Q: The target is a CHY zinc finger protein from Fructobacillus: MSCVTMNKRFFGAKQVAMVGLDIGITGTCAHYHSDVDIAGLRCSRCEEYFACYQCHDALEDHHFVPMAKNSAEPAVLCGRCGQELTYQEYKTGACLNCLAPFNPRCEIHEDRYFC
The starting design is an 82-residue minibinder: QFYYLRLRPVMEPRLVGGNLLIPIQVTVLLKDGVRVTTKKALVRIDLKDKNRIAKIYFKDKNGNLREVRISWEEVFRRLAQQ

Predicted complex (target, then binder):
């Protein structure tokens, strides 16, 4: 998309960052922009949240490196409230802090985000 | 000591990917009705689940994710209580 821009947007009271292309106020991006496309995904190599793997791969010199499913480290950033979630918390289907639902279609790409 | 769970909806349910997500508030009560705690929680109902078992997710006092399995009938019965 010739009109997309790289940006870094901050979420929640702790001001946690998400990186991507055309990031909206809820963490949507140029690739995924429905009202449930609000999850930022953490690349384990970058240790940063990206709006999606396509945003990551467009902006970095490597492919997205997944987070371990059994890690106690946060793996997902809620774009509505800025809460950081483990994989297990994310897999419930909604943010347990603000109760906003997550897109289940990320399951199609789960192997790109989690291992 | 016996505890009761009161479930109150807090937002509109959402149907997402074949799952009915019901944001709720769970209040834990003692037998005498004294309130012990109130927590945000999520009811998740997989509409294709032939066993008709819902899952209620919440964080406990230590921040740990907990899951309670409960029948669809029981969830809706408790949600209908005033």
């Amino acid at each position: 998309m010739s009109c997309v821009t790289m940006n870094k947007r901050f979420f929640g009271a702790k001001q946690v960052a998400m990186v991507g292309l055309d990031i909206g106020i809820t963490g949507t991006c140029a690739h995924y922009h429905s009202d449930v496309d609000i999850a930022g995904l953490r690349c384990s190599r970058c240790e940063e949240y990206f709006a999606c793997y396509q945003c990551h791969d467009a902006l970095e010199d490597h492919h997205f490196v997944p987070m371990a499913k059994n890690s106690a480290e946060p793996a997902v950033l809620c774009g509505r409230c800025g809460q950081e979630l483990t994989y297990q918390e994310y897999k419930t289907g909604a943010c347990l802090n603000c109760l906003a639902p997550f897109n289940p279609r990320c399951e199609i790409h789960e192997d790109r985000y989690f291992c | 000591q016996f505890y009761y769970l009161r479930l109150r909806p807090v937002m509109e349910p959402r149907l997402v990917g074949g799952n009915l997500l019901i944001p709720i508030q769970v209040t834990v009560l003692l037998k005498d009705g004294v309130r012990v705690t109130t927590k945000k929680a999520l009811v998740r109902i997989d509409l294709k689940d032939k066993n008709r078992i819902a899952k209620i997710y919440f964080k406990d006092k230590n921040g740990n994710l907990r899951e309670v399995r409960i029948s669809w009938e029981e969830v809706f019965r408790r949600l209908a209580q005033q």
Where does it sit?

A: On a helical stretch of the target containing Gln88, Glu89, Lys91 and Thr92, and on loops carrying Asp35, Ala94, Leu96, Asn97, Leu99 and Pro101. However plausible, all structures and binding effects here are computed, not measured.

Q: Call the best so far the working design. Imagine a mutant differing from it only by p.Leu65Phe. How would its affinity compare?

A: It is predicted to be far lower. Binder Leu65, on strand 7, rests against target Gln88, Glu89 and Thr92. A rigid ring may fit that helix less well, but the mutant has no reliable pose to show it.

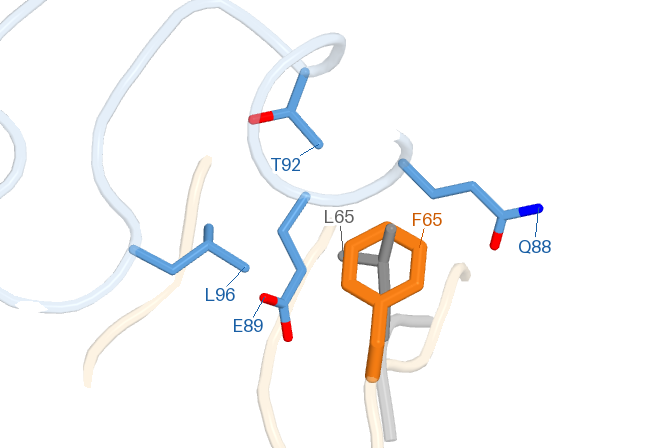
p.Leu65Phe near target Gln88, Glu89, Thr92 and Leu96, with the old side chain gray, the new one orange and target residues blue. Each close-up shows one of several predicted models, with close polar atoms joined by dashes; the discussion ignores those that don't recur across predictions.

Q: Does combining p.Met11Phe, p.Leu21Val and p.Lys40Arg leave affinity intact?

A: No, predicted affinity drops. In the binder's loops, Met11 touches target Leu99 and Lys40 hydrogen-bonds to the backbone of target Asn97. Leu21, on strand 3, only grazes target Gly93 and Pro101. The new contacts are uncertain, and no single substitution can be blamed.

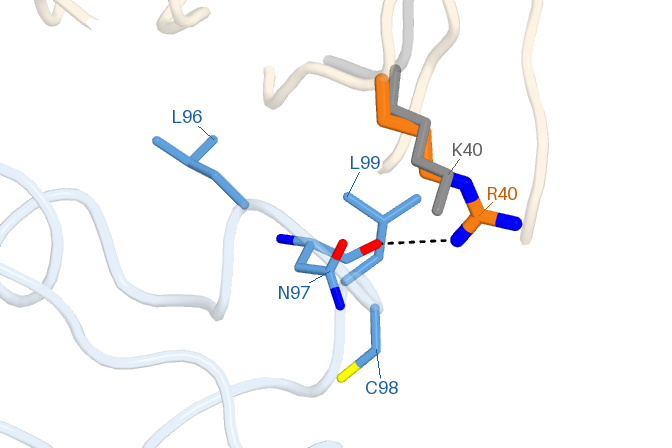
p.Lys40Arg beside target Leu96, Asn97, Cys98 and Leu99.

Q: Is binding impaired by p.Pro23Asp?

A: Yes, severely, in the prediction. Binder Pro23, on strand 3, lies against target Leu99. The mutant cannot be placed reliably, but a carboxylate would probably pay to shed its water beside that nonpolar side chain.

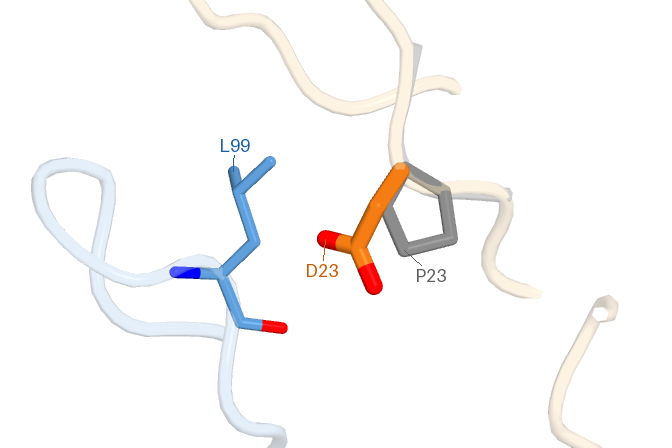
p.Pro23Asp overlaid on the earlier pose, beside target Leu99.

Q: If a mutant with p.Arg44Glu and p.Lys59Met were built, would it beat the working design?

A: Probably not; it is predicted to fall far short. Binder Arg44, on strand 5, hydrogen-bonds to the backbone of target Lys91 and Thr92, while Lys59, on strand 6, forms a salt bridge with target Glu89. No clear pose emerges, and losing both positive charges plausibly undoes those interactions.

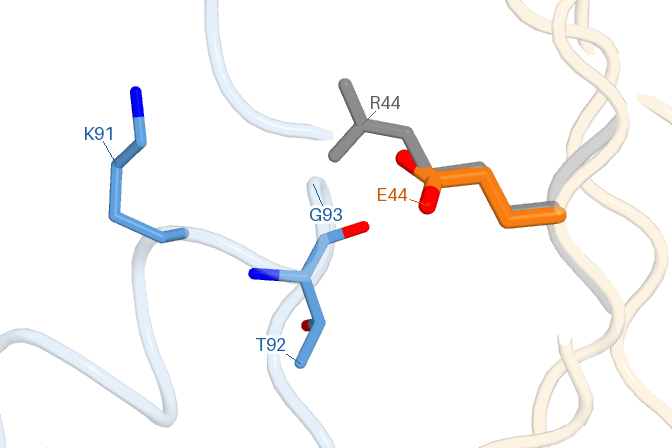
p.Arg44Glu overlaid on the earlier pose, near target Lys91, Thr92 and Gly93.

Q: Should I expect p.Lys40Val with p.Tyr57Leu to leave binding intact, or change it?

A: Expect a large change for the worse. Valine's side chain cannot supply binder Lys40's hydrogen bond to target Asn97, and leucine lacks the ring that Tyr57, on strand 6, sets against target Thr92. Either loss could matter, and the mutant's placement is unresolved.

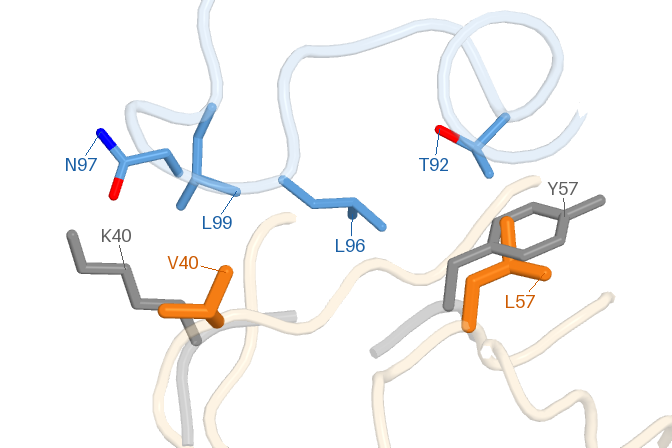
p.Lys40Val and p.Tyr57Leu with target Thr92, Leu96, Asn97 and Leu99.

Q: Imagine p.Pro23Trp, p.Leu42Tyr and p.Leu65Lys together. How would affinity compare?

A: It is computed to be much lower, with no dependable pose. Three nonpolar binder contacts change: Pro23 with target Leu99, Leu42 on strand 5 with target Thr92 and Ala94, and Leu65 with the target helix. Two bulky rings and a charge may disrupt that fit, though their effects cannot be separated.

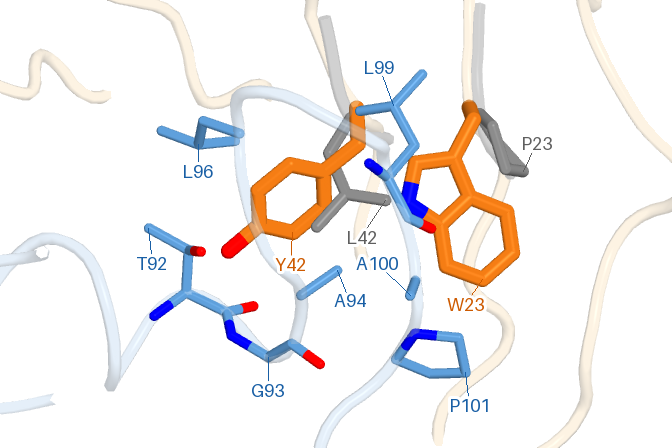
p.Leu42Tyr and p.Pro23Trp overlaid on the earlier pose, near target Thr92, Ala94, Leu99 and Pro101.

Q: Does p.Arg44Lys with p.Leu65Phe leave affinity intact?

A: No, modelled affinity falls. Binder Lys44 keeps the hydrogen bonds to the backbone of target Lys91 and Thr92. Binder Phe65 still meets target Glu89 and Thr92 but trades Gln88 for Leu96, and binder Lys40 gains contact with target Leu99. These contacts do not explain why the pair fares less badly than p.Leu65Phe alone.

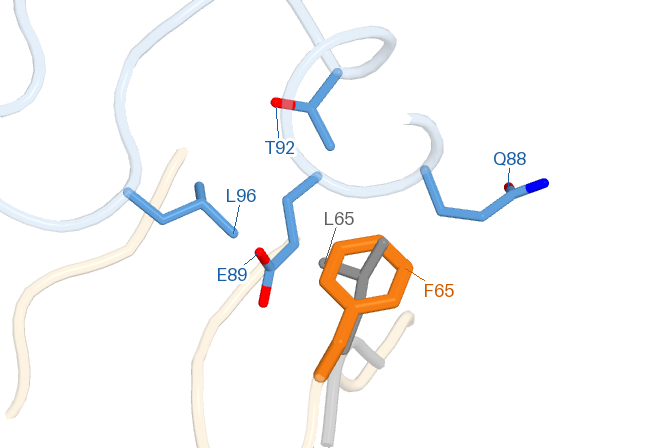
p.Leu65Phe among target Gln88, Glu89, Thr92 and Leu96.

Q: Is binding impaired by p.Arg44Lys with p.Tyr57Lys?

A: Yes, predicted binding suffers greatly, and the pose is uncertain. Since lysine can keep the hydrogen bonds at binder position 44, suspicion falls on position 57, where a charged chain replaces the ring against target Thr92. That remains an inference.

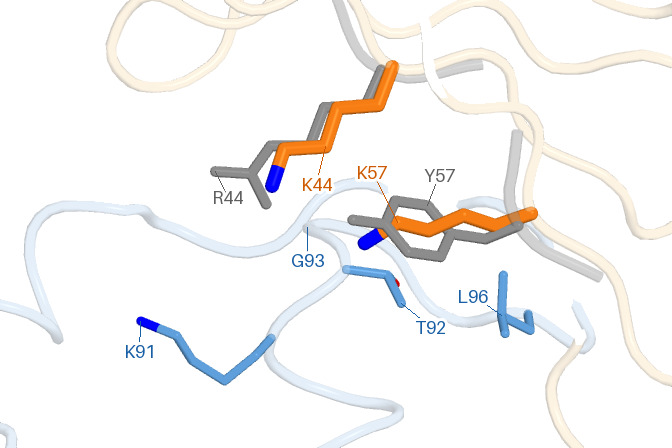
p.Arg44Lys and p.Tyr57Lys overlaid on the earlier pose, near target Lys91, Thr92, Gly93 and Leu96.

Q: Would a mutant with p.Arg14Trp, p.Lys40Arg and p.Leu65Lys beat the working design?

A: Probably not; it is expected to trail far behind. Binder Arg14, on strand 2, forms a salt bridge with target Asp35 and touches Pro101. Tryptophan cannot pair charges, and the other substitutions alter the partners of target Asn97 and the helix. Without a trustworthy pose, the cause stays open.

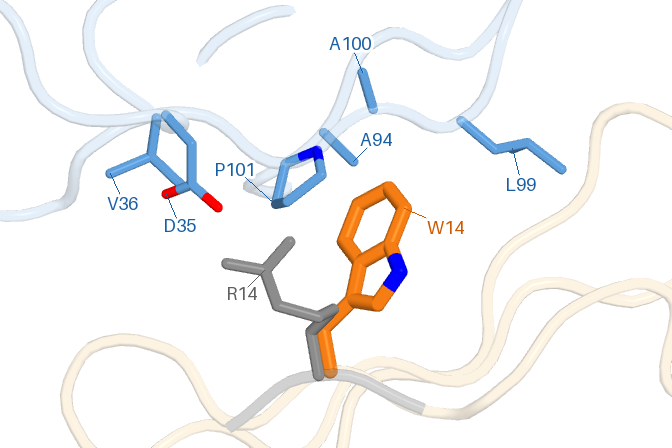
p.Arg14Trp overlaid on the earlier pose, near target Asp35, Val36 and Pro101.

Q: Should I expect p.Arg52Lys to leave binding intact, or change it?

A: Expect it to stay about the same. This binder loop position keeps its charge, and neither side chain makes lasting contact with the target. The substitution is not carried forward.

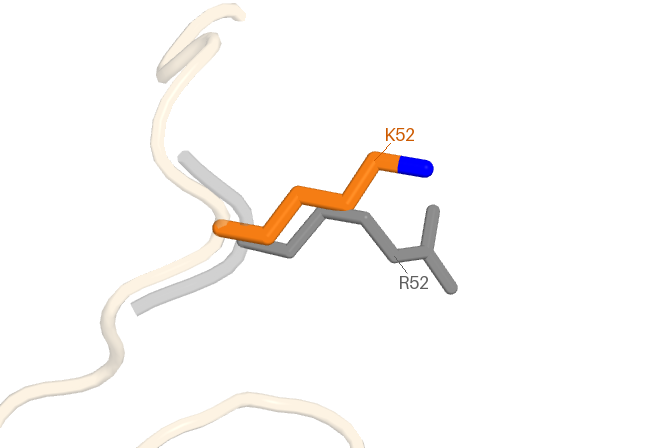
p.Arg52Lys, with no target residue close enough to draw.

Q: Imagine p.Arg44Glu as the only difference. How would affinity compare?

A: It is predicted to be far lower. Binder Arg44 leans on target Thr92 and donates hydrogen bonds to the backbone there and at Lys91. Glutamate cannot donate them and would probably be repelled by the carbonyl oxygens. Its placement is unclear, but this substitution is damaging even without p.Lys59Met.

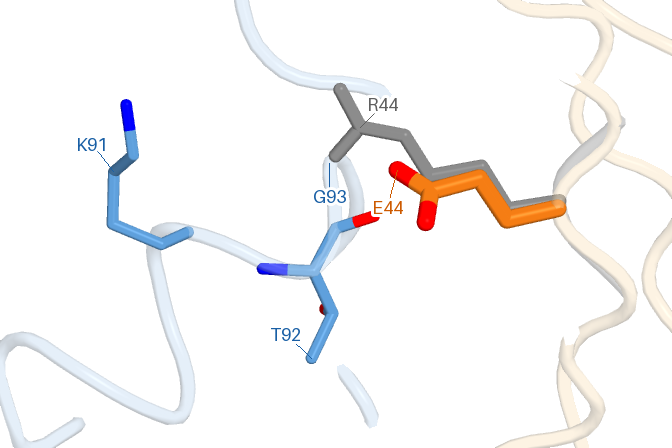
p.Arg44Glu overlaid on the earlier pose, beside target Lys91, Thr92 and Gly93.

Q: Does p.Leu42Ser leave affinity intact?

A: No, computed affinity drops. Binder Leu42 covers target Thr92 and Ala94. Small, polar serine probably leaves that patch poorly covered, although no settled pose confirms it.

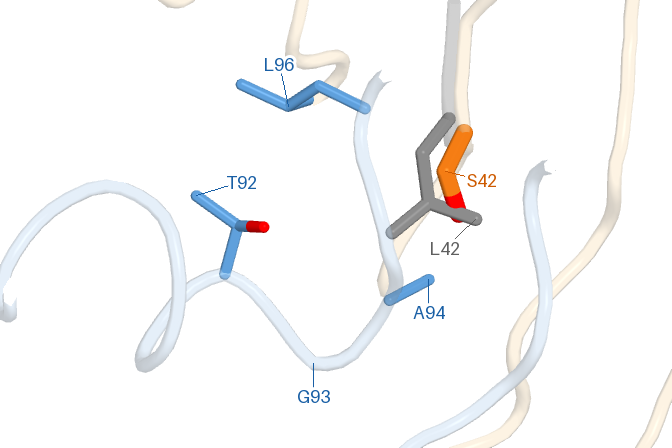
p.Leu42Ser near target Thr92, Gly93, Ala94 and Leu96.

Q: Is binding impaired by p.Tyr57Phe?

A: Not at all; predicted binding is enhanced, and this mutant becomes the working design. Both rings rest on target Thr92, so the contacts alone do not explain the gain. Removing the hydroxyl may avoid the cost of partly burying a polar group while preserving the aromatic surface.

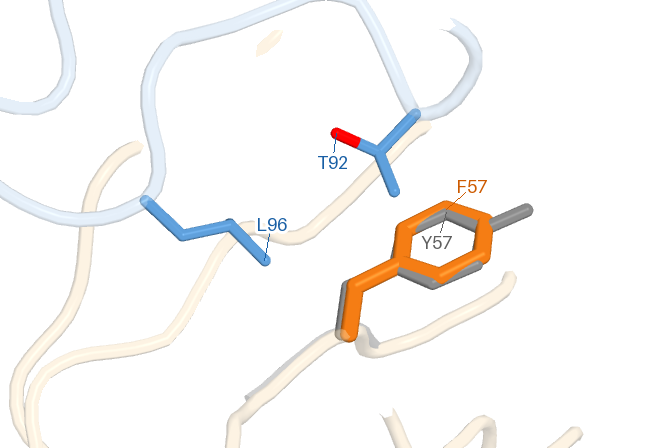
p.Tyr57Phe beside target Thr92 and Leu96.

Q: Would adding p.Arg14Tyr and p.Ile45Phe beat that working design?

A: Most likely, yes, by the prediction, and both are carried forward. Binder Tyr14 stays against target Pro101 but gives up the Asp35 salt bridge. Position 45, on strand 5, has no persistent target contact before or after. Binder Lys40 now touches target Asn97 and hydrogen-bonds to its side chain instead of its backbone, while binder Lys59 shifts its packing from target Leu96 to Glu89. This comparison cannot divide the credit.

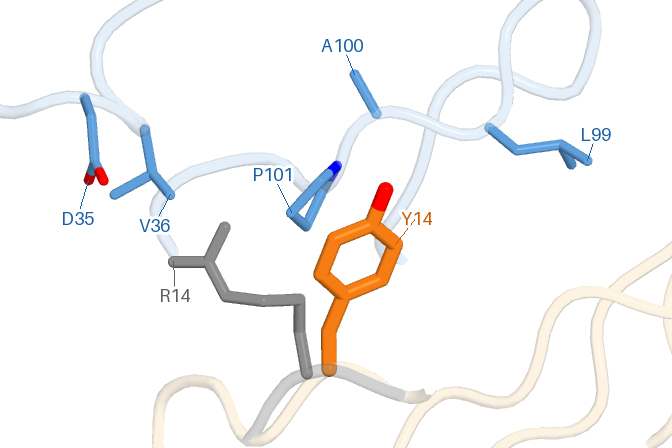
p.Arg14Tyr near target Asp35, Val36 and Pro101.

Q: Should I expect p.Met11Lys, p.Leu42Thr and p.Leu65Lys to leave binding intact, or change it?

A: Expect it to become much worse. The original binder residues offer nonpolar surface to target Leu99, Ala94 and the helix. Two charges and a smaller polar side chain probably suit those patches poorly, though the new contacts cannot be assigned.

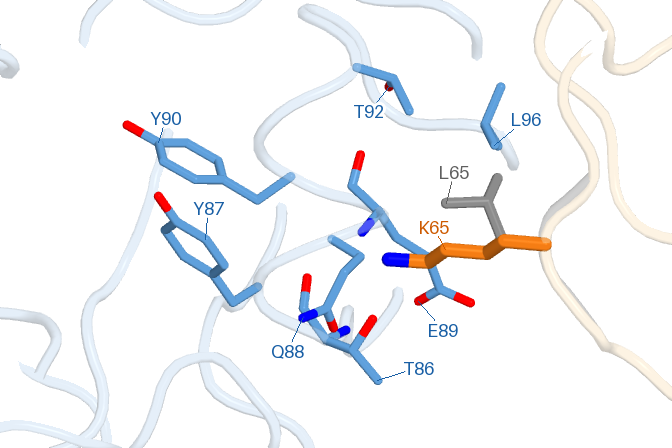
p.Leu65Lys overlaid on the earlier pose, near target Gln88, Glu89 and Thr92.

Q: Imagine the working design with only p.Tyr14Arg. How would affinity compare?

A: It is modelled as far lower. Binder Arg14 regains the salt bridge with target Asp35 and still touches Pro101, but binder Lys40 loses its packing against target Asn97 and returns to the backbone hydrogen bond. In this background, which includes Phe45, tyrosine is preferred, so an extra salt bridge need not mean a better design.

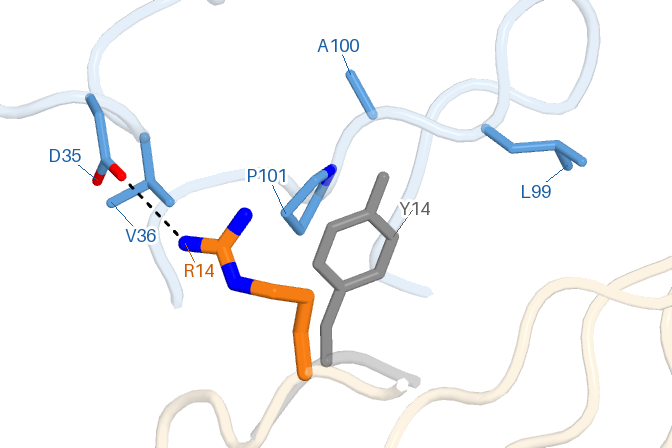
p.Tyr14Arg near target Asp35, Val36 and Pro101.

Q: Does combining p.Val10Ile, p.Tyr14Arg and p.Lys39Pro leave affinity intact?

A: No, predicted affinity actually increases, making this the working design. In the binder's loops, Ile10 settles against target Leu99, which Val10 only brushed, while Pro39 grazes it as Lys39 did. Binder Arg14 again pairs with target Asp35 and touches Pro101, and this time binder Lys40 keeps its contacts. Isoleucine's extra carbon or proline's stiffening of the loop may explain why arginine now works, but neither is tested alone.

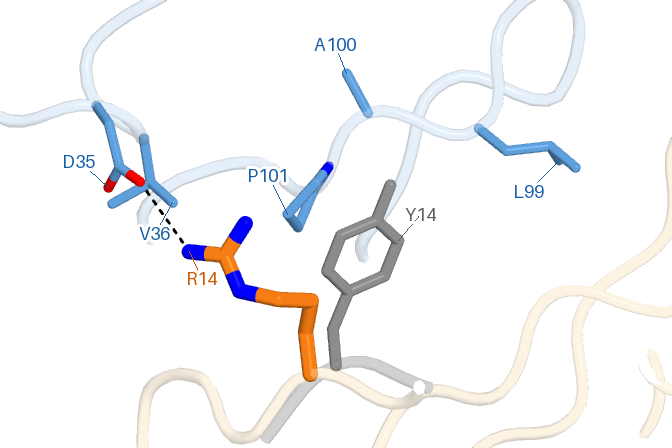
p.Tyr14Arg with target Asp35, Leu99 and Pro101.

Q: Is binding impaired by p.Arg14Pro, p.Arg44Lys and p.Lys59Glu together?

A: Yes, heavily, in the prediction, and no convincing pose remains. Proline removes the charge that pairs with target Asp35 and may distort binder strand 2. Lysine shortens the donor at position 44, and binder Glu59 would face a like charge in target Glu89. Any of these could contribute.

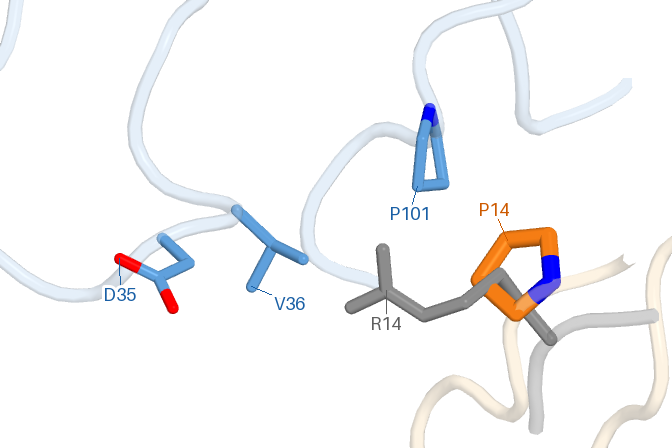
p.Arg14Pro near target Asp35, Val36 and Pro101.

Q: If the p.Phe58Tyr mutant were built, would it beat the working design?

A: Probably not; it is predicted to fall short. Binder Phe58, on strand 6, skims target Leu96, whereas Tyr58 makes no steady contact. Binder Lys59 shifts its packing from target Glu89 to Leu96, and binder Lys40 adds contacts with target Leu99 and the Asn97 backbone. These shifts do not clearly explain the loss, which may be indirect.

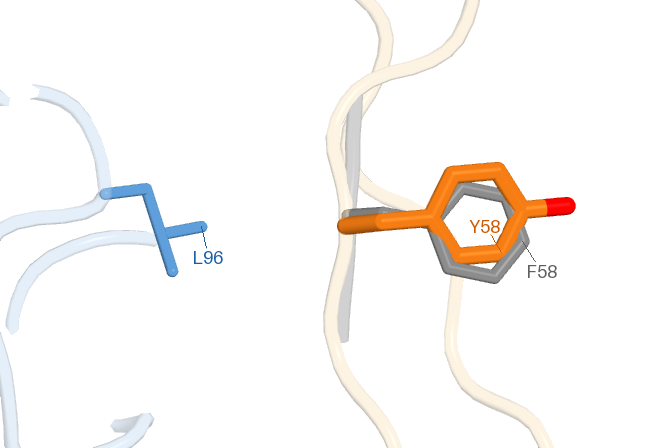
p.Phe58Tyr beside target Leu96.

Q: Which design is best overall?

A: The one carrying p.Val10Ile, p.Lys39Pro, p.Ile45Phe and p.Tyr57Phe, with position 14 back to arginine: QFYYLRLRPIMEPRLVGGNLLIPIQVTVLLKDGVRVTTPKALVRFDLKDKNRIAKIFFKDKNGNLREVRISWEEVFRRLAQQ
It is predicted to bind far better than the start, and its interface is modelled with confidence.

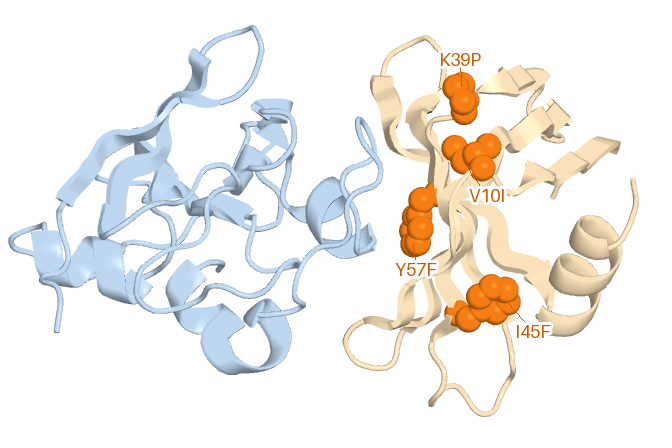
The final complex, with the target pale blue, the binder pale orange and side chains that differ from the start as orange spheres.

Q: What does this target want from a binder?

A: The predictions favor nonpolar cover over two patches. Binder Ile10, Met11 and Pro23 gather around target Leu99, with binder Val16 nearby on target Pro101. Binder Leu42, Phe57 and Leu65 surround target Thr92, and shape seems to matter: phenylalanine beats tyrosine at 57, while leucine beats phenylalanine at 65.

They also favor positively charged binder side chains around those patches: Arg44 for the target backbone at Lys91 and Thr92, Lys40 for Asn97, and Lys59 for Glu89, although substitutions at 40 and 59 appear only in combinations. Binder position 14 depends on context. Tyrosine serves against target Pro101, while the best design pairs arginine with target Asp35 and also carries Ile10 and Pro39.

The predictions argue against acidic residues at binder positions 23 and 44, serine at 42 and tyrosine at 58. Less directly, they discourage lysine at the nonpolar positions 11, 57 and 65, and losing the positive charge at 59.